# Designing a minibinder against the MoaD-like sulfur carrier: reading the site around an exposed arginine

The residue to notice first on this target is an arginine in a loop beside the sheet. It is long and positively charged, and it meets more of the starting binder than any other target residue does. Next to it lies a greasy patch with a phenylalanine at its centre, and further out sit a lysine and a second arginine. A binder here has to satisfy charge and cover hydrophobic surface at once.

The target is the molybdopterin synthase sulfur carrier subunit from Alphaproteobacteria, a small protein that delivers sulfur during molybdenum cofactor synthesis. The binder is a 94-residue helical minibinder. Every structure and every binding effect below was computed, not measured.

Target sequence: MNLKYFAWIAEIIDKREESLEIPSGIETIGQLIDYLSSIDEAYKKAFEKRKSIKFAVNRVLVNENELISKADEVAFFPPMTGG

Starting binder, the first reference: SLAIRRLKQARNELRVAYEQGASKAELRRLISNLIEAAEELLRVVERESGSKRKVRLADRAATIAYGGLQEAKSVAQARKYLKMIEDIADELQQ

Computed backbone of the complex, before any changes:
């Protein structure tokens, strides 16, 4: 699975992009976030603010209930509600 | 640079499409093109620049393409985001 991080999310995780092998049984964005939060403190810190994070699967904006697969590209970015 | 020109071109194509009332499918295709151009610019800037400020500007352009334009609820809101991308491209070109 290809993962992309933007803005403050990328800064906390200290990566902009990575490819990870995702365990079977992780079927949604929400489950993916829980998994990532469990394997490294940087992800846990970034996703403490998950209500302030937007998601895209294959460049299409989605919510936490969106189904994902191993071949998907998943992007994490902040909302544009400021300014 | 070529990456900046490609970003500006993709932005302009999307701006024109919004003004002409293009279909949702066409707008999605052009947004995907803009995202690709912004990500390529970010990779180029990260690889070739020692400036964290320039990397953050390119990151912001990609973030606007991914989030702002896909969440835009009006042509006016989309135009605002496209102007922000143009201003970023102009600053990076300096």
């Amino acid at each position: 699975m290809n993962l992309k991080y933007f803005a403050w999310i990328a800064e906390i995780i200290d990566k902009r992009e990575e490819s990870l092998e995702i365990p079977s049984g992780i079927e949604t964005i929400g489950q993916l976030i829980d998994y990532l939060s469990s394997i490294d403190e940087a992800y846990k810190k970034a996703f403490e603010k998950r209500k302030s994070i937007k998601f895209a699967v294959n460049r299409v904006l989605v919510n936490e209930n969106e189904l994902i697969s191993k071949a998907d590209e998943v992007a994490f970015f902040p909302p544009m509600t400021g300014g | 640079s070529l990456a900046i020109r490609r970003l500006k071109q993709a932005r302009n194509e999307l701006r024109v499409a919004y003004e002409q009332g293009a279909s949702k499918a066409e707008l999605r295709r052009l947004i995907s093109n803009l995202i690709e151009a912004a990500e390529e610019l970010l990779r180029v800037v990260e690889r070739e620049s020692g400036s964290k400020r320039k990397v953050r500007l390119a990151d912001r352009a990609a973030t606007i393409a991914y989030g702002g334009l896909q969440e835009a609820k009006s042509v006016a809101q989309a135009r605002k985001y496209l102007k922000m991308i143009e201003d970023i491209a102009d600053e990076l070109q300096q």

The arginine is Arg59, the phenylalanine Phe6, the lysine Lys4 and the second arginine Arg16. In the starting model, binder helices 2 and 3 did most of the work. Each round tested one edit on the reference, which changed only when an edit was predicted to do better.

## The aromatic centre and its charged rim

Round 1 was Y66H, and on a quick pass it seemed to hurt predicted binding. Tyr66, on binder helix 3, had packed against the target's Phe6, Ala56, Arg59, Ala75 and Phe77 and hydrogen-bonded to Glu73. His66 kept only Phe6 and Phe77. The smaller ring probably covered too little of the patch. The reference stayed as it was.

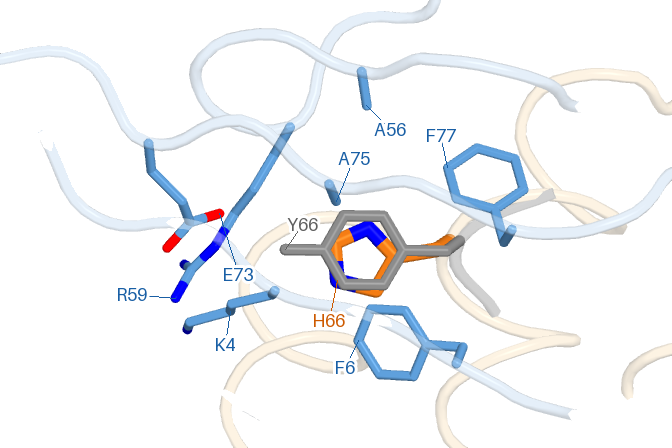
Close-up of Y66H, with the old side chain in gray, the new one in orange and target residues Lys4, Phe6, Ala56, Arg59, Glu73, Ala75 and Phe77 in blue. Dashes in these pictures mark polar contacts in a single prediction; the text counts only contacts that most of the models share.

Round 2 was E39K, and predicted affinity for the target was sharply reduced. Glu39, on helix 2, had formed salt bridges with Lys4 and Arg59 of the target. Lys39 found a new partner in Glu73 but put a positive charge close to both of those basic residues, and that repulsion likely outweighed the gain. The starting design remained the reference.

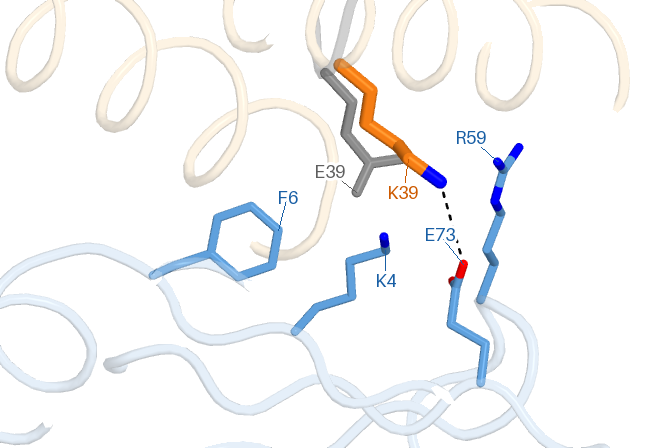
Close-up of E39K, with target residues Lys4, Phe6, Arg59 and Glu73.

Round 3 was G67W, and once it was introduced the modelled interaction weakened. Gly67, on helix 3, had sat at the margin of Phe77 and Met80. Trp67 touched much more of the target: Lys54, Leu61, Phe77, Pro79 and Met80. Meanwhile Thr63 lost its packing on Pro78, and Glu71 its salt bridge with Lys54. The bulky ring probably displaced neighbours that already fitted. The edit was not kept.

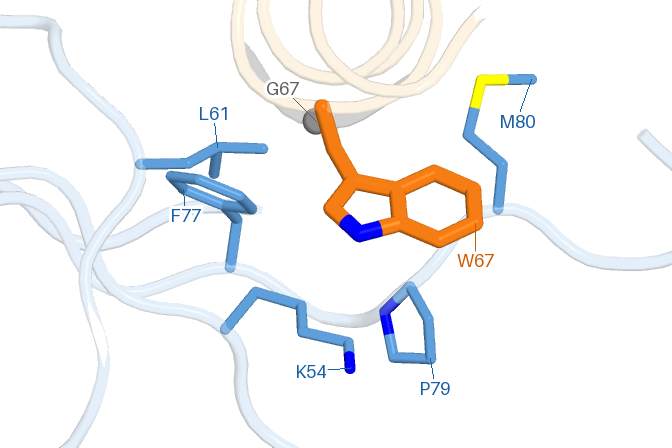
Close-up of G67W, with target residues Lys54, Leu61, Phe77, Pro79 and Met80.

## Around the two target arginines

Round 4 was V55E, and the binder was predicted to be looser than the reference. Residue 55, at the start of helix 3, was only marginally near the target's Arg16, both as valine and as glutamate. An acid near an arginine sounds attractive, but no salt bridge appeared in the model, and the contacts don't explain the loss. The reference held.

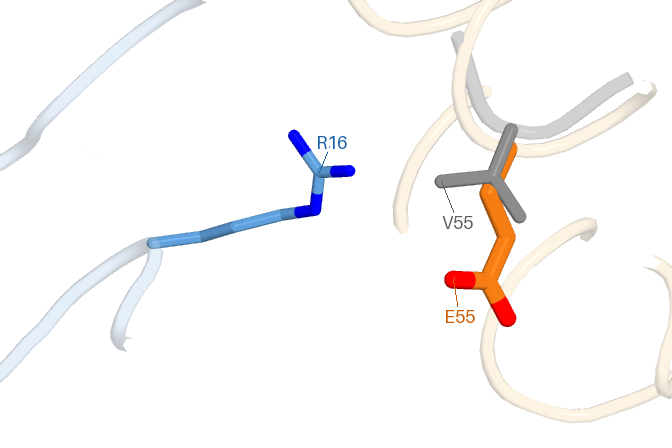
Close-up of V55E, with target residue Arg16.

Round 5 was E36D, and on a quick pass it seemed neutral for predicted binding. Glu36, on helix 2, had only grazed Arg59, whereas Asp36 formed a salt bridge with it. Since Glu39 already paired with that arginine, a second acid may have added little. With no predicted gain, the edit was not carried forward.

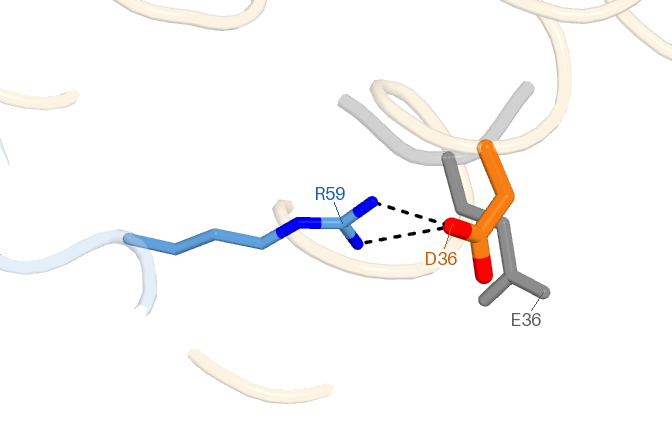
Close-up of E36D, with target residue Arg59.

Round 6 was D59V, and predicted affinity for the target was greatly reduced. Asp59, on helix 3, had made a salt bridge with Arg16, a hydrogen bond to the backbone of Ala7, and packing against Phe6 and Arg16. Valine can offer neither the charge nor the side-chain hydrogen bond, which is the likely reason. The variant's placement on the target was too uncertain to read new contacts from. Asp59 stayed.

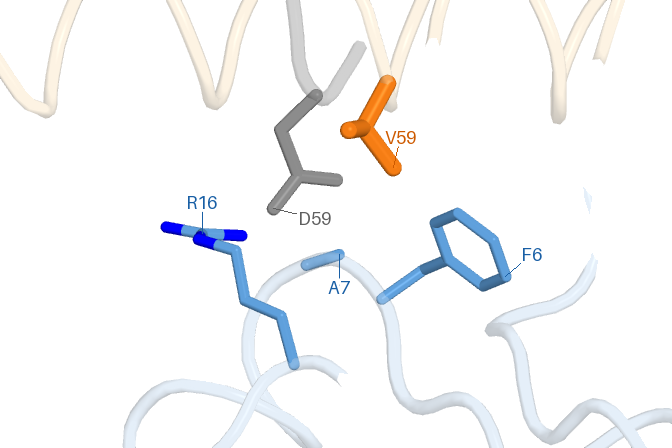
Close-up of D59V, with the variant laid onto the earlier design's pose and target residues Phe6, Ala7 and Arg16.

Round 7 was E46P, and once it was introduced the predicted interaction weakened. Glu46, on helix 2, had formed a salt bridge with Arg16, while Pro46 held no lasting contact with the target. Three other contacts went too: Arg56 with Glu11, Gln70 with the backbone of Arg59, and Tyr81 with Met80. Proline removes the charge and also fits poorly inside a helix, so either effect could be responsible. The reference was unchanged.

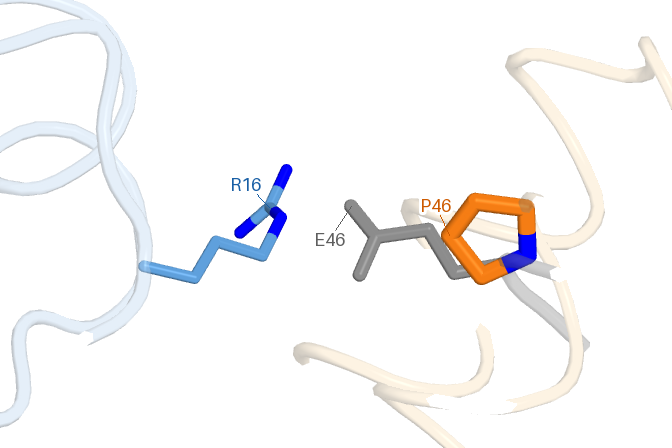
Close-up of E46P, with target residue Arg16.

## The Arg59 to Met80 stretch, and positions behind it

Round 8 was Y18F, and the binder was predicted to be tighter than the reference. Residue 18, on helix 1, did not touch the target before or after the edit, and no other contact changed. The interface therefore gives no reason for the gain. The edit was kept, and the Y18F design became the reference.

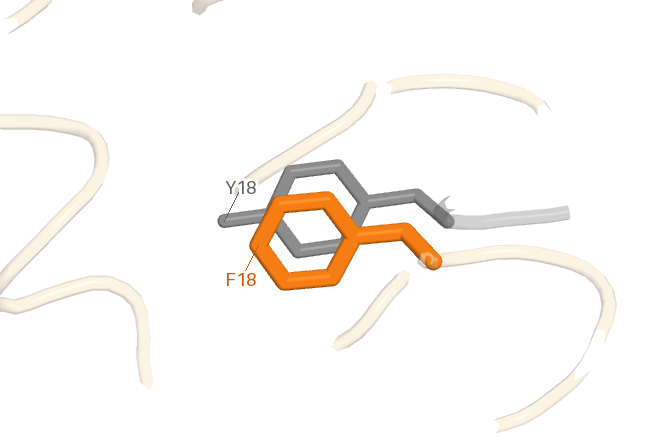
Close-up of Y18F, where no target residue is close enough to be drawn.

Round 9 was Q70N, and on a quick pass it seemed to hurt predicted binding badly. Gln70, on helix 3, had hydrogen-bonded to the backbone of Arg59 and Leu61 while packing on Val60 and Leu61. Asn70 kept only the Leu61 packing. Tyr66 gained a hydrogen bond to Glu73, but Glu39 and Leu42 lost their packing on Phe6. Asparagine's shorter side chain probably could not reach as far. Gln70 stayed.

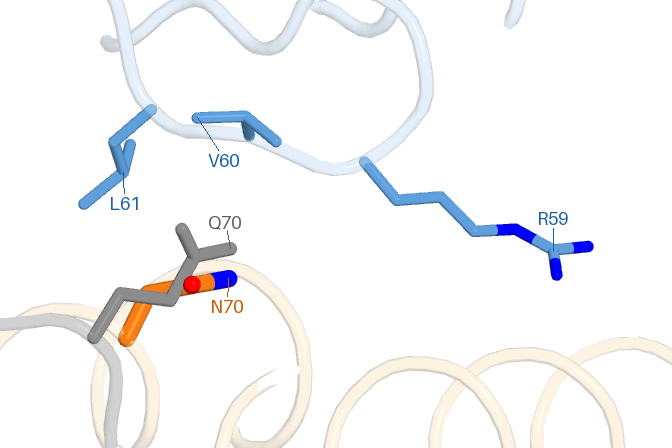
Close-up of Q70N, with target residues Arg59, Val60 and Leu61.

Round 10 was M84L, and predicted affinity for the target was about unchanged. Met84, on helix 4, had only brushed the target's Met80, and Leu84 lost even that. So slight a contact probably had little to give. The reference kept its methionine.

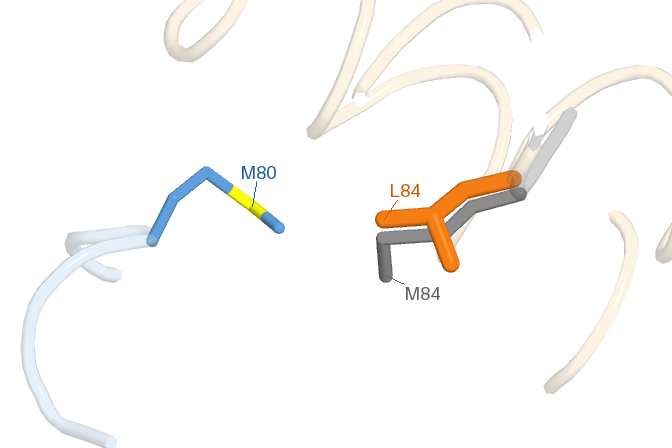
Close-up of M84L, with target residue Met80.

Round 11 was R28Q, and once it was introduced the predicted interaction strengthened. Arg28, at the start of helix 2, had packed on Val60, whereas Gln28 made only marginal contact with Arg59 and Val60. Contact was lost, not gained, so a likelier reason is the removal of a positive charge near the target's own Arg59. The reference now carried Y18F/R28Q.

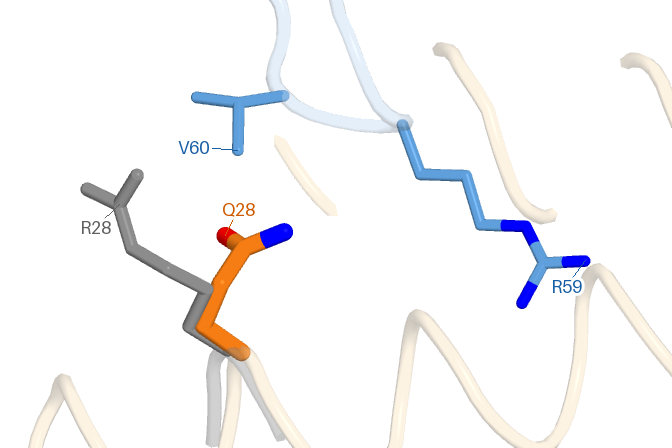
Close-up of R28Q, with target residues Arg59 and Val60.

Round 12 was S32N, and the binder was predicted to be on par with the reference. Ser32, on helix 2, had hydrogen-bonded to Arg59 through both its backbone and its side chain. Asn32 packed on Arg59 instead, and Arg43 lost a salt bridge with Glu17. One kind of contact with the arginine may simply have replaced another. Serine stayed.

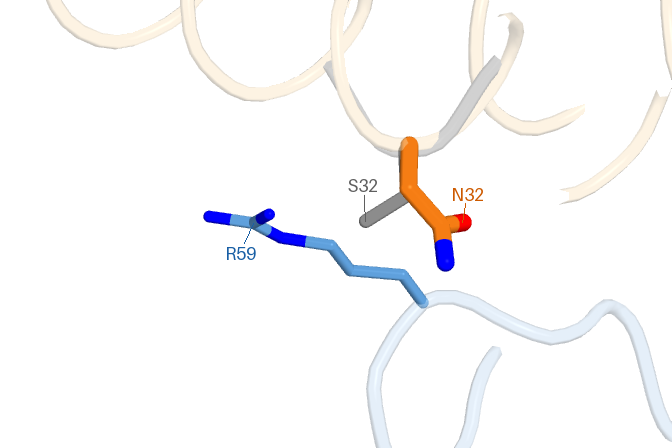
Close-up of S32N on the Y18F/R28Q reference, with target residue Arg59.

Round 13 was S74N, and on a quick pass it seemed neutral for predicted binding. Residue 74 lies in a binder loop and had no lasting target contact in either form. Arg43 lost both its salt bridge with Glu17 and an unfavourable approach to Lys4, which may have cancelled out. The reference did not change.

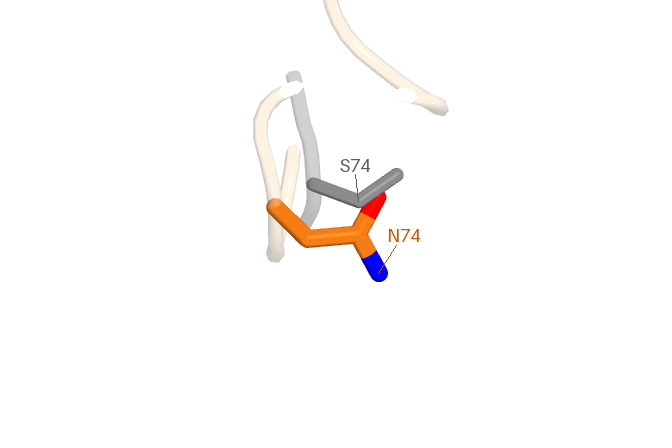
Close-up of S74N, where no target residue is close enough to be drawn.

## From Pro78 back to Phe6

Round 14 was T63I, and predicted affinity for the target improved. Thr63, on helix 3, had packed on Pro78, and Ile63 packed on both Pro78 and Met80. Asp59 also gained packing on Ala7, while Glu39 lost its salt bridge with Arg59 and Arg43 moved away from both Lys4 and Glu17. The larger, greasier side chain probably suited this hydrophobic edge. The reference became Y18F/R28Q/T63I.

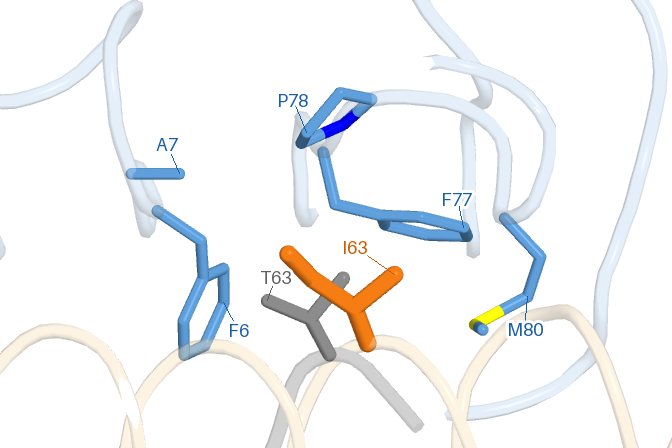
Close-up of T63I, with target residues Phe6, Ala7, Phe77, Pro78 and Met80.

Round 15 was S32N again, now on the new reference, and once it was introduced the predicted interaction persisted essentially unaltered. As before, Ser32's hydrogen bonds to Arg59 gave way to packing by Asn32. The same trade again looked even, this time with no other contact changing. Serine was retained.

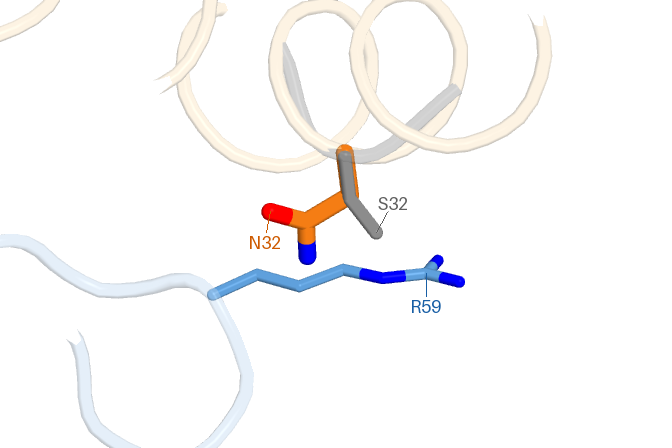
Close-up of S32N on the Y18F/R28Q/T63I reference, with target residue Arg59.

Round 16 was L42K, and the binder was predicted to be far looser than the reference. Leu42, on helix 2, had packed on Phe6 and Arg16. Lys42 still lay against Arg16 but lost Phe6 and set like charges close together, a probable cause of the drop. Salt bridges from Glu39 to Arg59 and from Arg56 to Glu11, plus Ile63 packing on Phe6, did not make up for it. Leu42 stayed.

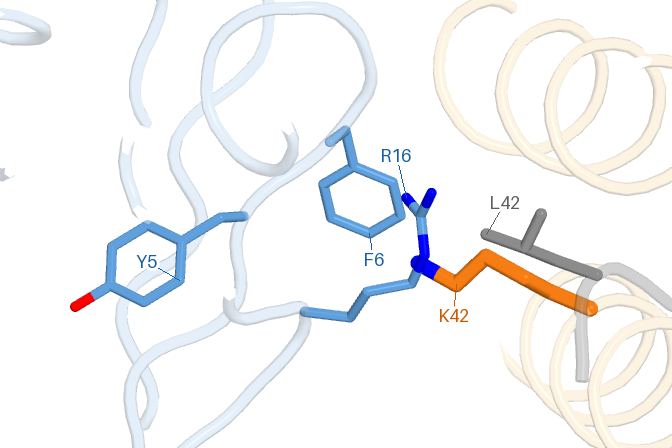
Close-up of L42K, with target residues Tyr5, Phe6 and Arg16.

Round 17 was E39Q, and on a quick pass it seemed to hurt predicted binding. Glu39 had packed on Lys4 and Phe6 and paired with Lys4, though it also sat close to the like-charged Glu73. Gln39 kept the packing and eased that clash, and Tyr66 gained a hydrogen bond to Glu73. The lost salt bridge with Lys4 probably mattered more. Glu39 stayed.

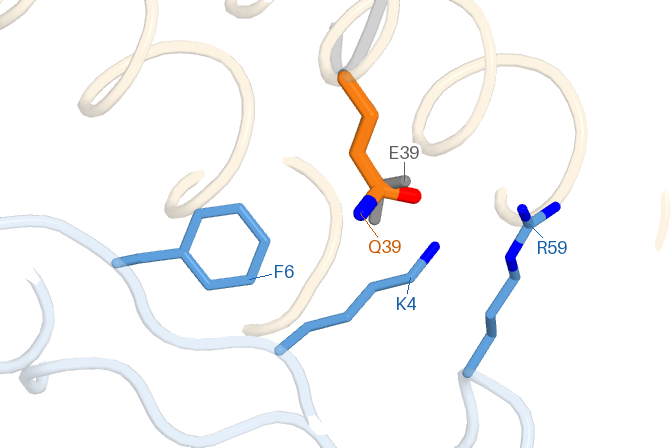
Close-up of E39Q, with target residues Lys4, Phe6 and Arg59.

The overall best was therefore the Y18F/R28Q/T63I design, predicted to bind far better than the starting one.

Final binder: SLAIRRLKQARNELRVAFEQGASKAELQRLISNLIEAAEELLRVVERESGSKRKVRLADRAAIIAYGGLQEAKSVAQARKYLKMIEDIADELQQ

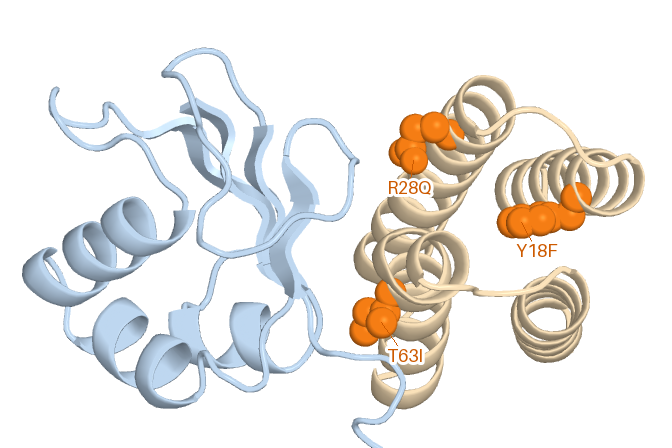
The whole final complex, with the target in pale blue, the binder in pale orange and the side chains that differ from the start as orange spheres.

## What this target wants from a binder

The predictions favor acids facing the target's basic residues. Position 39 did best as glutamate: glutamine was worse and lysine far worse. Asp59 looked equally important opposite Arg16 and Ala7. Glu46 also pairs with Arg16, but only proline was tried there, so charge and helix shape can't be separated. An acid merely near an arginine is not enough, as V55E showed, and either acid served at position 36.

The hydrophobic patch favors a large aromatic at 66, where tyrosine beat histidine, along with leucine at 42 and isoleucine at 63. More contact is not automatically better, though: tryptophan at 67 was predicted to weaken binding. Beside Arg59, glutamine suited position 70 better than the shorter asparagine, and serine and asparagine were interchangeable at 32.

The main thing to avoid is positive charge facing Lys4, Arg16 or Arg59. E39K and L42K both fared badly, and the gain from R28Q fits the same idea. Positions 74 and 84 tolerated the changes tried, and the benefit of phenylalanine at 18 remains unexplained.